The target is the bacterial bifunctional protein PaaZ.

Target sequence: MTEITSTCGFLEQHFDEIEEGARFRSRGRTVTEADILQWCALTGDWYVLHTDAHHAAQTRFGQRIAPGLMLLAYAAGLGIPPAAPAIVANYGSDVLRFTAPAFIGDTIHLEAAVLEKTVKRAGTDGVLRLQWNVHNQNGLLLMASELRILMAFQGASQ

Starting minibinder: MTPEEAAALKKEYRRQYKALNDKMVARVLREAPEFLRRMASGDEAQRAEGRAMMGAHLERNAVDKARLDEIQRLIRGA

This is the structural model for those sequences.
């Protein structure tokens, strides 16, 4: 039986509970025209490759593509739990690459893994370095990245 | 194994993990443009070739991904 969760379960744990090498695969999310248009309206990014089907048809892509930063934003929704009390802060993203396009109709998912744990203040908090990758329905890598998240230890607010 | 030897071993495995992951990312960047271009072609023969190229790409990445998983297990055990 495949375990499908709405968000990443190991991020609901405290730093000291999370195992290095823990992995997560998210549910799928289909990229629609509405997603792209809402992103463009929200951000002000109306670049023609995302919005003009006639223009996009004449490019090497052959059709409109999703903005790369939209994939990163959607990965946060696929992975970050809405209630994760041990998450203190997002320390950023390293090694962010958009490796292949996402097309309208593609279904994306997040694959995450704990690559490294680094204690920052003993008994208080530490940083998780996470693999944070987006793939399409064929398994093609669309976005490669690493996230750094500051996480609290159990009992750190005492 | 001493704590110093364990730390050195973990560091080496992390180096190997990064190198292999970088290789896999570079492969997508290098190969995806051509097979995606063929898959978007109006010519069915070109589309079929593009799908075959993508399949071969995914198989090579699957081999490397399995090695990444093994390296991560070695890191966890060190």
């Amino acid at each position: 039986m495949t375990e499908i969760t709405s968000t990443c379960g190991f991020l609901e744990q405290h730093f000291d509970e999370i195992e290095e090498g823990a992995r997560f695969r998210s549910r799928g999310r289909t990229v629609t025209e509405a997603d792209i248009l809402q992103w463009c309206a929200l951000t002000g990014d109306w670049y023609v490759l995302h919005t003009d089907a006639h223009h996009a048809a004449q490019t090497r892509f052959g059709q409109r593509i999703a903005p790369g930063l939209m994939l990163l934003a959607y990965a946060a929704g696929l992975g970050i739990p809405p209630a994760a009390p041990a998450i203190v802060a997002n320390y950023g993203s390293d090694v962010l690459r958009f490796t292949a396009p996402a097309f309208i109709g593609d279904t994306i998912h997040l694959e995450a893994a704990v690559l490294e744990k680094t204690v920052k203040r003993a008994g208080t908090d530490g940083v998780l370095r996470l693999q944070w990758n987006v793939h399409n329905q064929n398994g093609l890598l669309l976005m490669a990245s690493e996230l750094r998240i500051l996480m609290a230890f159990q009992g750190a607010s005492q | 194994m001493t704590p110093e030897e364990a730390a050195a071993l973990k560091k080496e495995y992390r180096r190997q993990y990064k190198a292999l992951n970088d290789k896999m990312v570079a492969r997508v960047l290098r190969e995806a443009p051509e097979f995606l271009r063929r898959m978007a072609s109006g010519d069915e023969a070109q589309r079929a070739e593009g799908r075959a190229m993508m399949g071969a790409h995914l198989e090579r990445n699957a081999v490397d991904k399995a090695r990444l998983d093994e390296i991560q297990r070695l890191i966890r055990g060190a």

All structures and binding outcomes described here were computed, and none was measured in an experiment.

The first candidate was A40->M/I75->D. Binder A40, on helix 1, grazed target F61, while I75, on helix 2, grazed target E20. The pair was predicted to destabilize the complex severely, so the starting design remained the reference, the best design so far and the base for further edits. No reliable binding pose emerged, leaving no contacts to explain the loss.

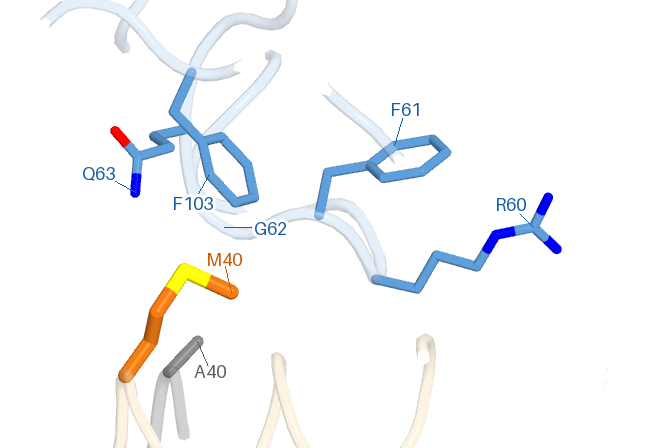
A40->M near target R60, F61, G62, Q63 and F103, with the old side chain in gray, the new one in orange and target residues in blue. Throughout, dashed lines are the polar contacts of just the one model drawn; some don't hold up in repeat predictions, and the text doesn't count them.

R14->H replaced a helix 1 arginine that formed salt bridges with target E20 and E116 but lay near the target's positive R129. Predicted binding was essentially unchanged, and the edit was not kept. The histidine rested against target E116 and hydrogen-bonded to the L115 backbone. That bond and reduced repulsion may have offset the lost bridges.

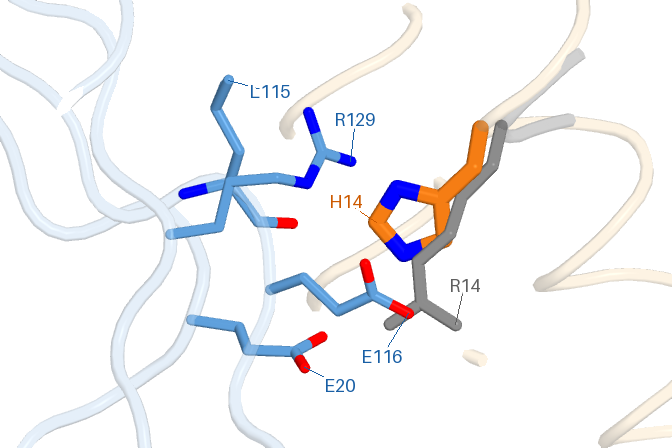
R14->H beside target E20, L115, E116 and R129.

A40->E/R76->D changed the alanine near target F61 and a helix 2 arginine that brushed target E20 and G21. It was expected to reduce affinity and was set aside. Binder E40 hydrogen-bonded to target Q63, but D76 lay against target E20, and binder K65 lost its salt bridge to target E111. Repulsion between the acids and the missing bridge were both plausible costs.

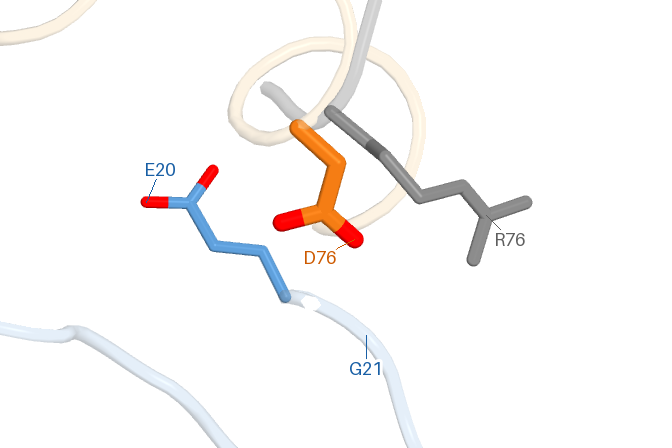
R76->D with target E20 and G21.

K65->L altered only the helix 2 lysine paired with target E111. The edit was predicted to be harmful, and lysine stayed. Leucine found no lasting contact with the target, suggesting that this position contributed through the reach and positive charge of its side chain.

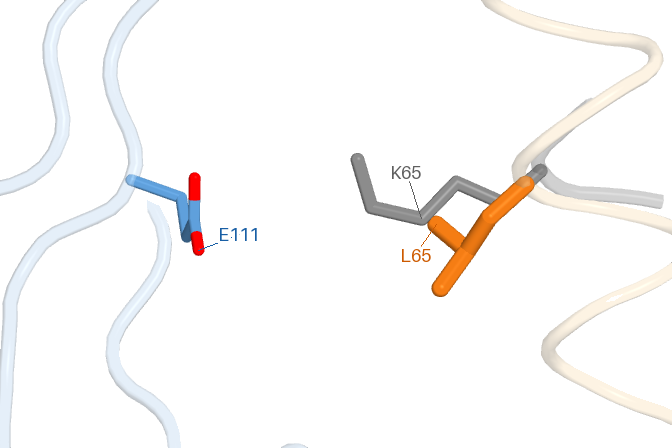
K65->L and target E111.

In N21->Q/V28->T, both on helix 1, the old asparagine lightly touched target Q131 and the valine sat against target T99 and L141. Predicted binding improved, and this candidate became the reference. Binder Q21 just reached target Q131 and N133, T28 kept target T99 but left L141, and binder L36 gained target L140. A longer amide and a small polar side chain may have suited these polar neighbors, though neither edit was tested alone.

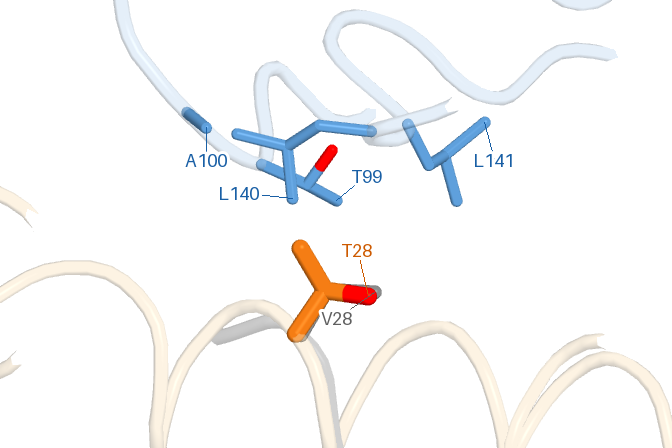
V28->T among target T99, A100, L140 and L141.

T28->S/L36->F changed that threonine on target T99 and the helix 1 leucine lying against target P101 and L140. The combination was expected to hurt badly and was dropped. Serine still touched target T99 and phenylalanine added target F103, while binder M54 lost target N138. The larger ring may have shifted the helices, or serine may have packed less snugly without threonine's methyl group.

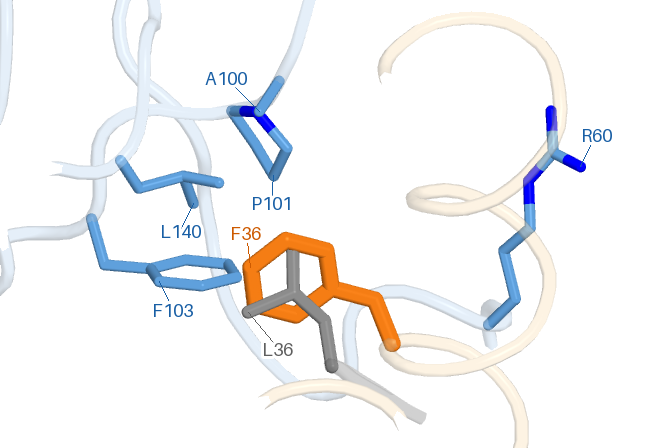
L36->F with target R60, A100, P101, F103 and L140.

Next came I71->L/R76->D on helix 2. Binder I71 had no persistent target partner, whereas R76 now formed a salt bridge with target E19 and leaned on E20. Predicted binding fell sharply, leaving the reference in place. Leucine also stayed clear of the target, D76 sat against target E20, and the bridge from binder K65 to target E111 again disappeared. The repeated pattern made the aspartate the likelier cause.

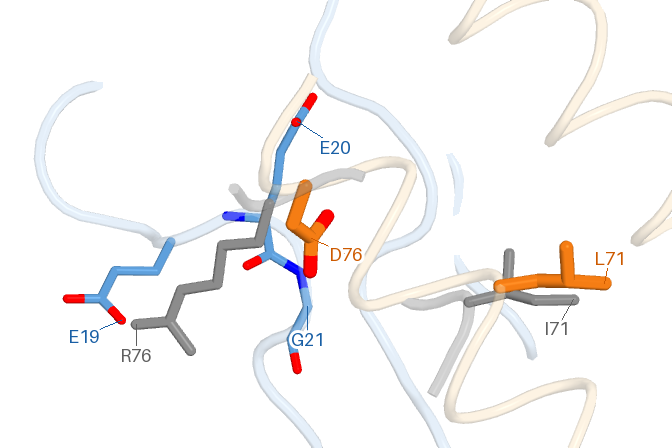
R76->D and I71->L with target E19, E20 and G21.

R37->E reversed the charge of a helix 1 residue that had no consistent contact with the target. It was predicted to stabilize the complex and was carried forward. The glutamate lay along target R60 and formed a salt bridge with it. Binder E34 also paired with that arginine, and binder P33 and L36 met target F61. Replacing a like charge with an opposite one probably let this stretch of helix settle against the target loop.

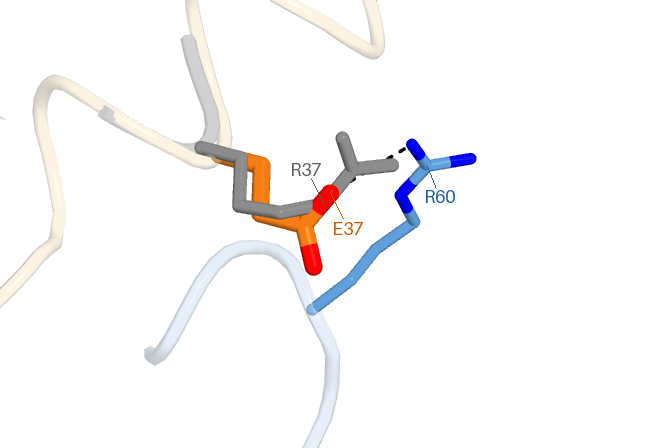
R37->E beside target R60.

V25->E/D69->W involved a helix 1 valine resting on target R97 and a helix 2 aspartate paired with target R23. The edits were predicted to be harmless but brought no clear benefit, so neither was retained. Binder E25 bridged to target R97 and touched A144, while W69 packed against target R23. One salt bridge gained may have balanced another given up.

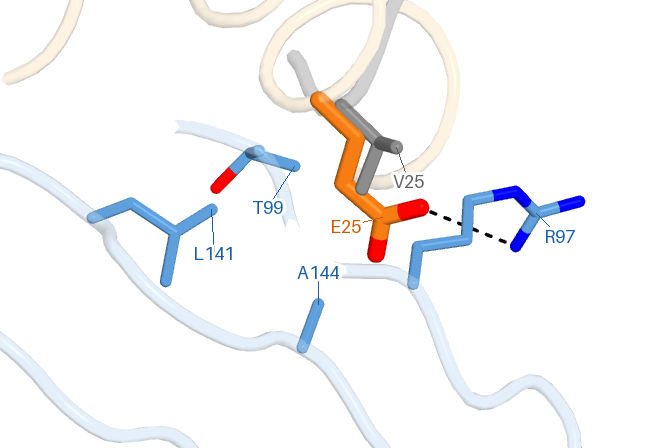
V25->E near target R97, T99, L141 and A144.

A40->E/K65->H replaced the alanine, by now packed against target F61, and the lysine that paired with target E111 close to R23. A large drop in affinity was predicted, and the reference stood. Binder E40 again hydrogen-bonded to target Q63, but H65 only skimmed target H135. Binder P33 and L36 lost target F61, and binder E34 lost target R60. The candidate seemed to disturb the loop contacts while also giving up the lysine's bridge.

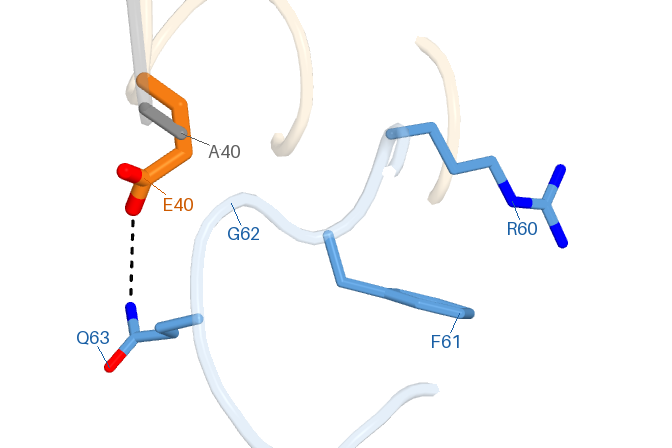
A40->E with target R60, F61, G62 and Q63.

In L29->E/Q72->M, the original leucine on helix 1 touched target T99, and the glutamine on helix 2 touched target G21. Together the edits were expected to enhance affinity, and both entered the reference. Binder E29 kept target T99 and added a salt bridge to R97, while M72 spread across target G21, R23, A113 and L115. The flexible, nonpolar methionine appeared to suit this strand surface, and the new charge pair may also have contributed.

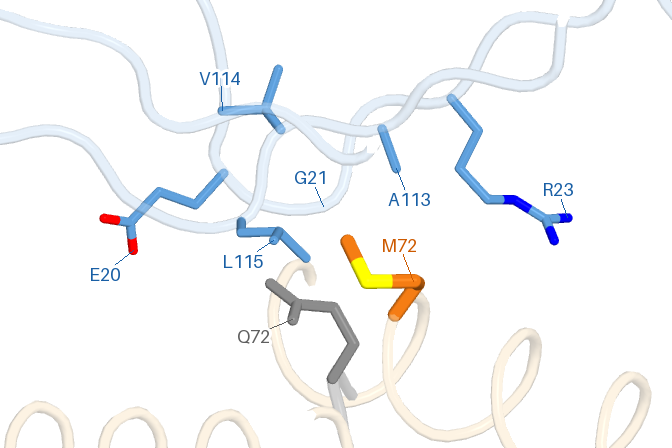
Q72->M among target E20, G21, R23, A113, V114 and L115.

L36->W/R76->Y put aromatic rings in place of the leucine contacting target F61, P101 and F103 and the arginine contacting target G21. This was predicted to be very harmful and was not adopted. Tyrosine touched target E20 and G21 and hydrogen-bonded to the L115 backbone, but tryptophan lost target F103. Binder P33 also left target F61, and binder V25 left target T99, hinting that the bulky indole displaced helix 1.

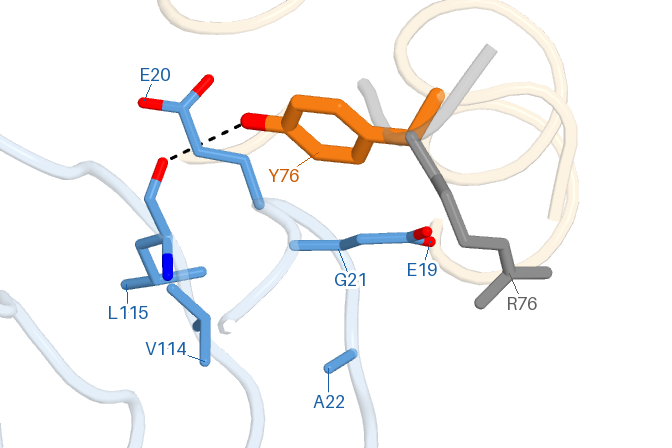
R76->Y with target E19, E20, G21, A22, V114 and L115.

T28->R exchanged the small binder residue on target T99 for a long, charged one. On its own it was predicted to destabilize the complex greatly, so threonine stayed. The binder could not be placed with confidence. Arginine may have been too large for the site, but no contacts were available to confirm this.

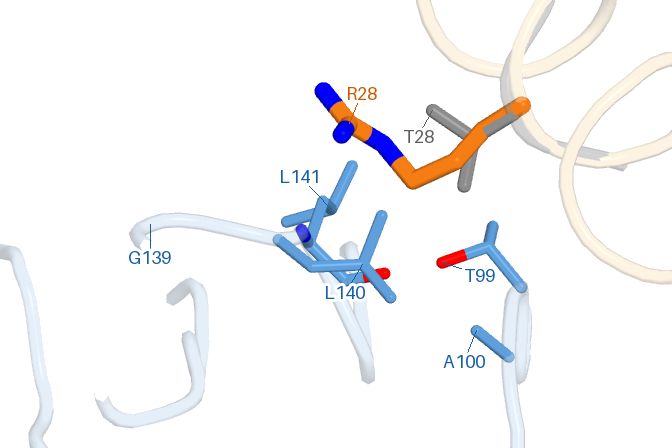
T28->R near target T99, A100, G139, L140 and L141.

M72->Q restored the starting residue where methionine covered target G21, R23, A113 and L115. Predicted binding was reduced, and methionine was retained. Glutamine hydrogen-bonded to target E20 and the L115 backbone, which apparently did not compensate for the lost packing. Because binder E29 was unchanged, this comparison supported a benefit from methionine itself.

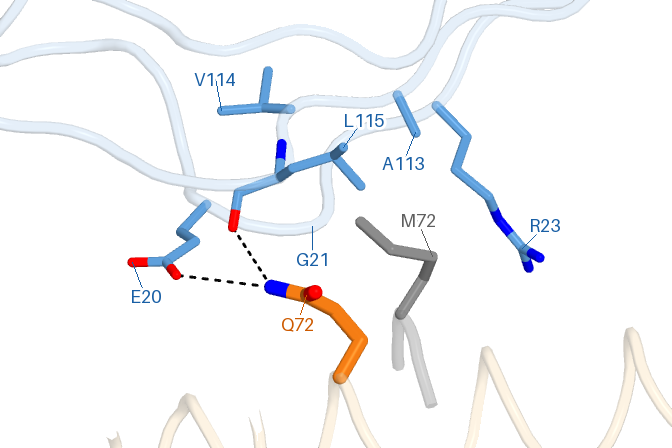
M72->Q with target E20, G21, R23, A113, V114 and L115.

L36->V/I75->E shortened the leucine on target F61, P101 and F103 and replaced the isoleucine lying against target E20. The pair was expected to reduce affinity greatly and was discarded. Valine reached only target P101, binder P33 lost target F61, and binder E75 put a negative charge beside target E20. Poorer packing and repulsion could each have mattered, despite a new bridge from binder K18 to target E146.

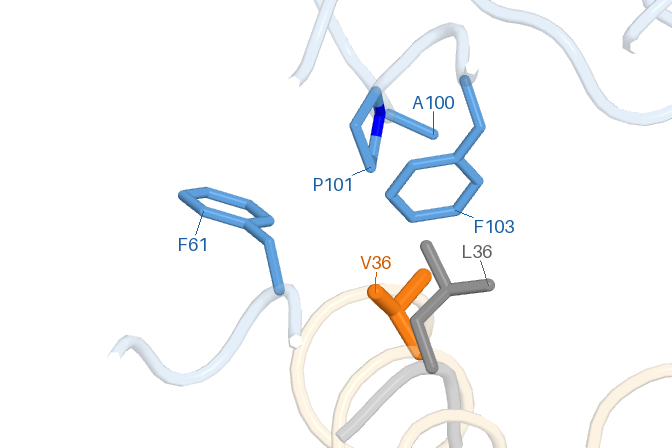
L36->V beside target F61, A100, P101 and F103.

R60->K/N61->H changed adjacent residues on binder helix 2, neither in regular contact with the target. The candidate was predicted to be helpful and became the reference. Binder K60 still had no stable partner, but H61 hydrogen-bonded to target H135 and lay against L141, and binder L58 gained target G139. The histidine ring's reach offered the likelier explanation, although the edits were not separated.

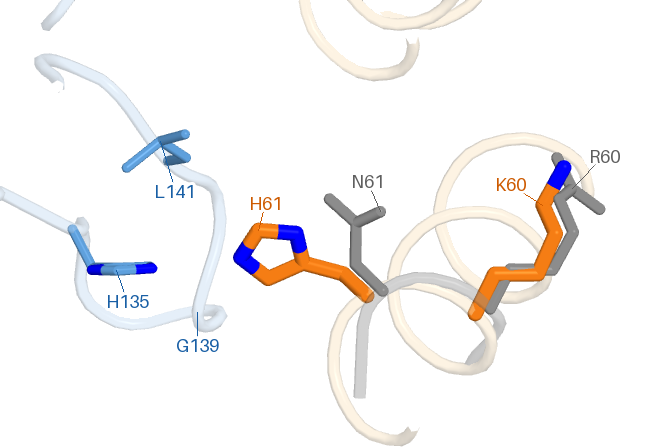
N61->H and R60->K with target H135, G139 and L141.

V25->E/E29->D changed the valine touching target R97 and T99 and the glutamate that bridged to R97 while resting on T99. It was expected to hurt and was not kept. Binder E25 packed against target T99 and A144, and D29 scarcely reached T99. Neither acid paired with target R97, although E25 had done so earlier. Aspartate was probably too short to preserve the bridge.

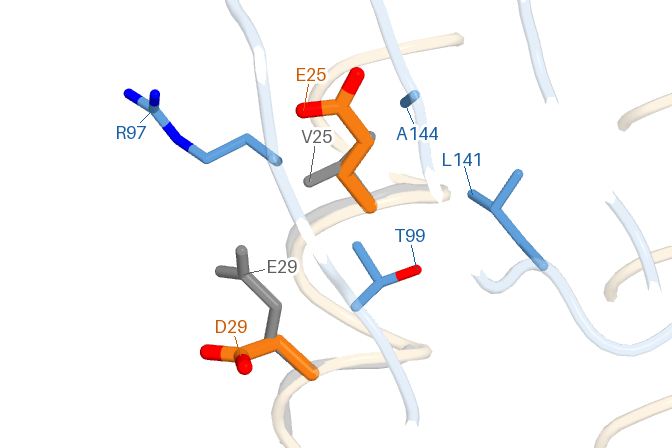
V25->E and E29->D near target R97, T99, L141 and A144.

The best design overall carried N21->Q/V28->T/L29->E/R37->E/R60->K/N61->H/Q72->M. Its predicted binding was far better than that of the starting design, and its interface was modelled with confidence.

Final sequence: MTPEEAAALKKEYRRQYKALQDKMVARTEREAPEFLERMASGDEAQRAEGRAMMGAHLEKHAVDKARLDEIMRLIRGA

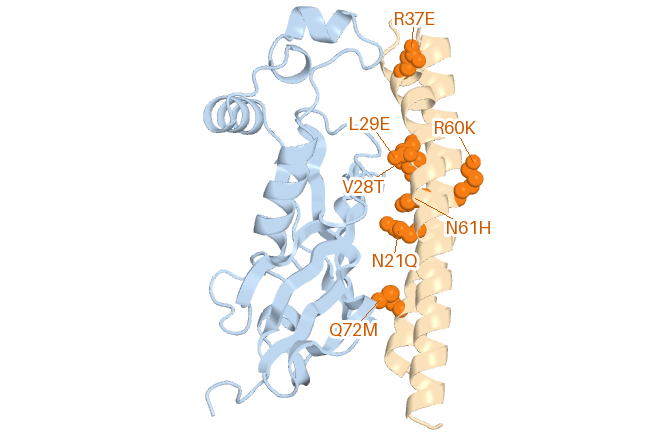
The final complex, with the target in pale blue, the binder in pale orange and side chains that differ from the start as orange spheres.

For this target, the predictions favored complementary charges around closely fitted packing. Single edits gave the clearest support for an acid at binder 37 facing target R60, lysine at 65 facing target E111, and methionine at 72 over target G21, R23, A113 and L115. Paired edits supported, less directly, glutamate at 29 for target R97, histidine at 61 for target H135 and L141, glutamine at 21 for target N133, and threonine at 28 for target T99. Leucine at 36 and alanine at 40 were preferred against target F61, though their replacements always came with another edit. Binder 14, near target E116, accepted arginine or histidine.

The predictions argued against arginine at binder 28 and leucine at 65. With the caution due to paired edits, they also disfavored aromatic rings or valine at 36, larger residues at 40, a shortened acid at 29, and negative charge at 75 or 76 beside target E20.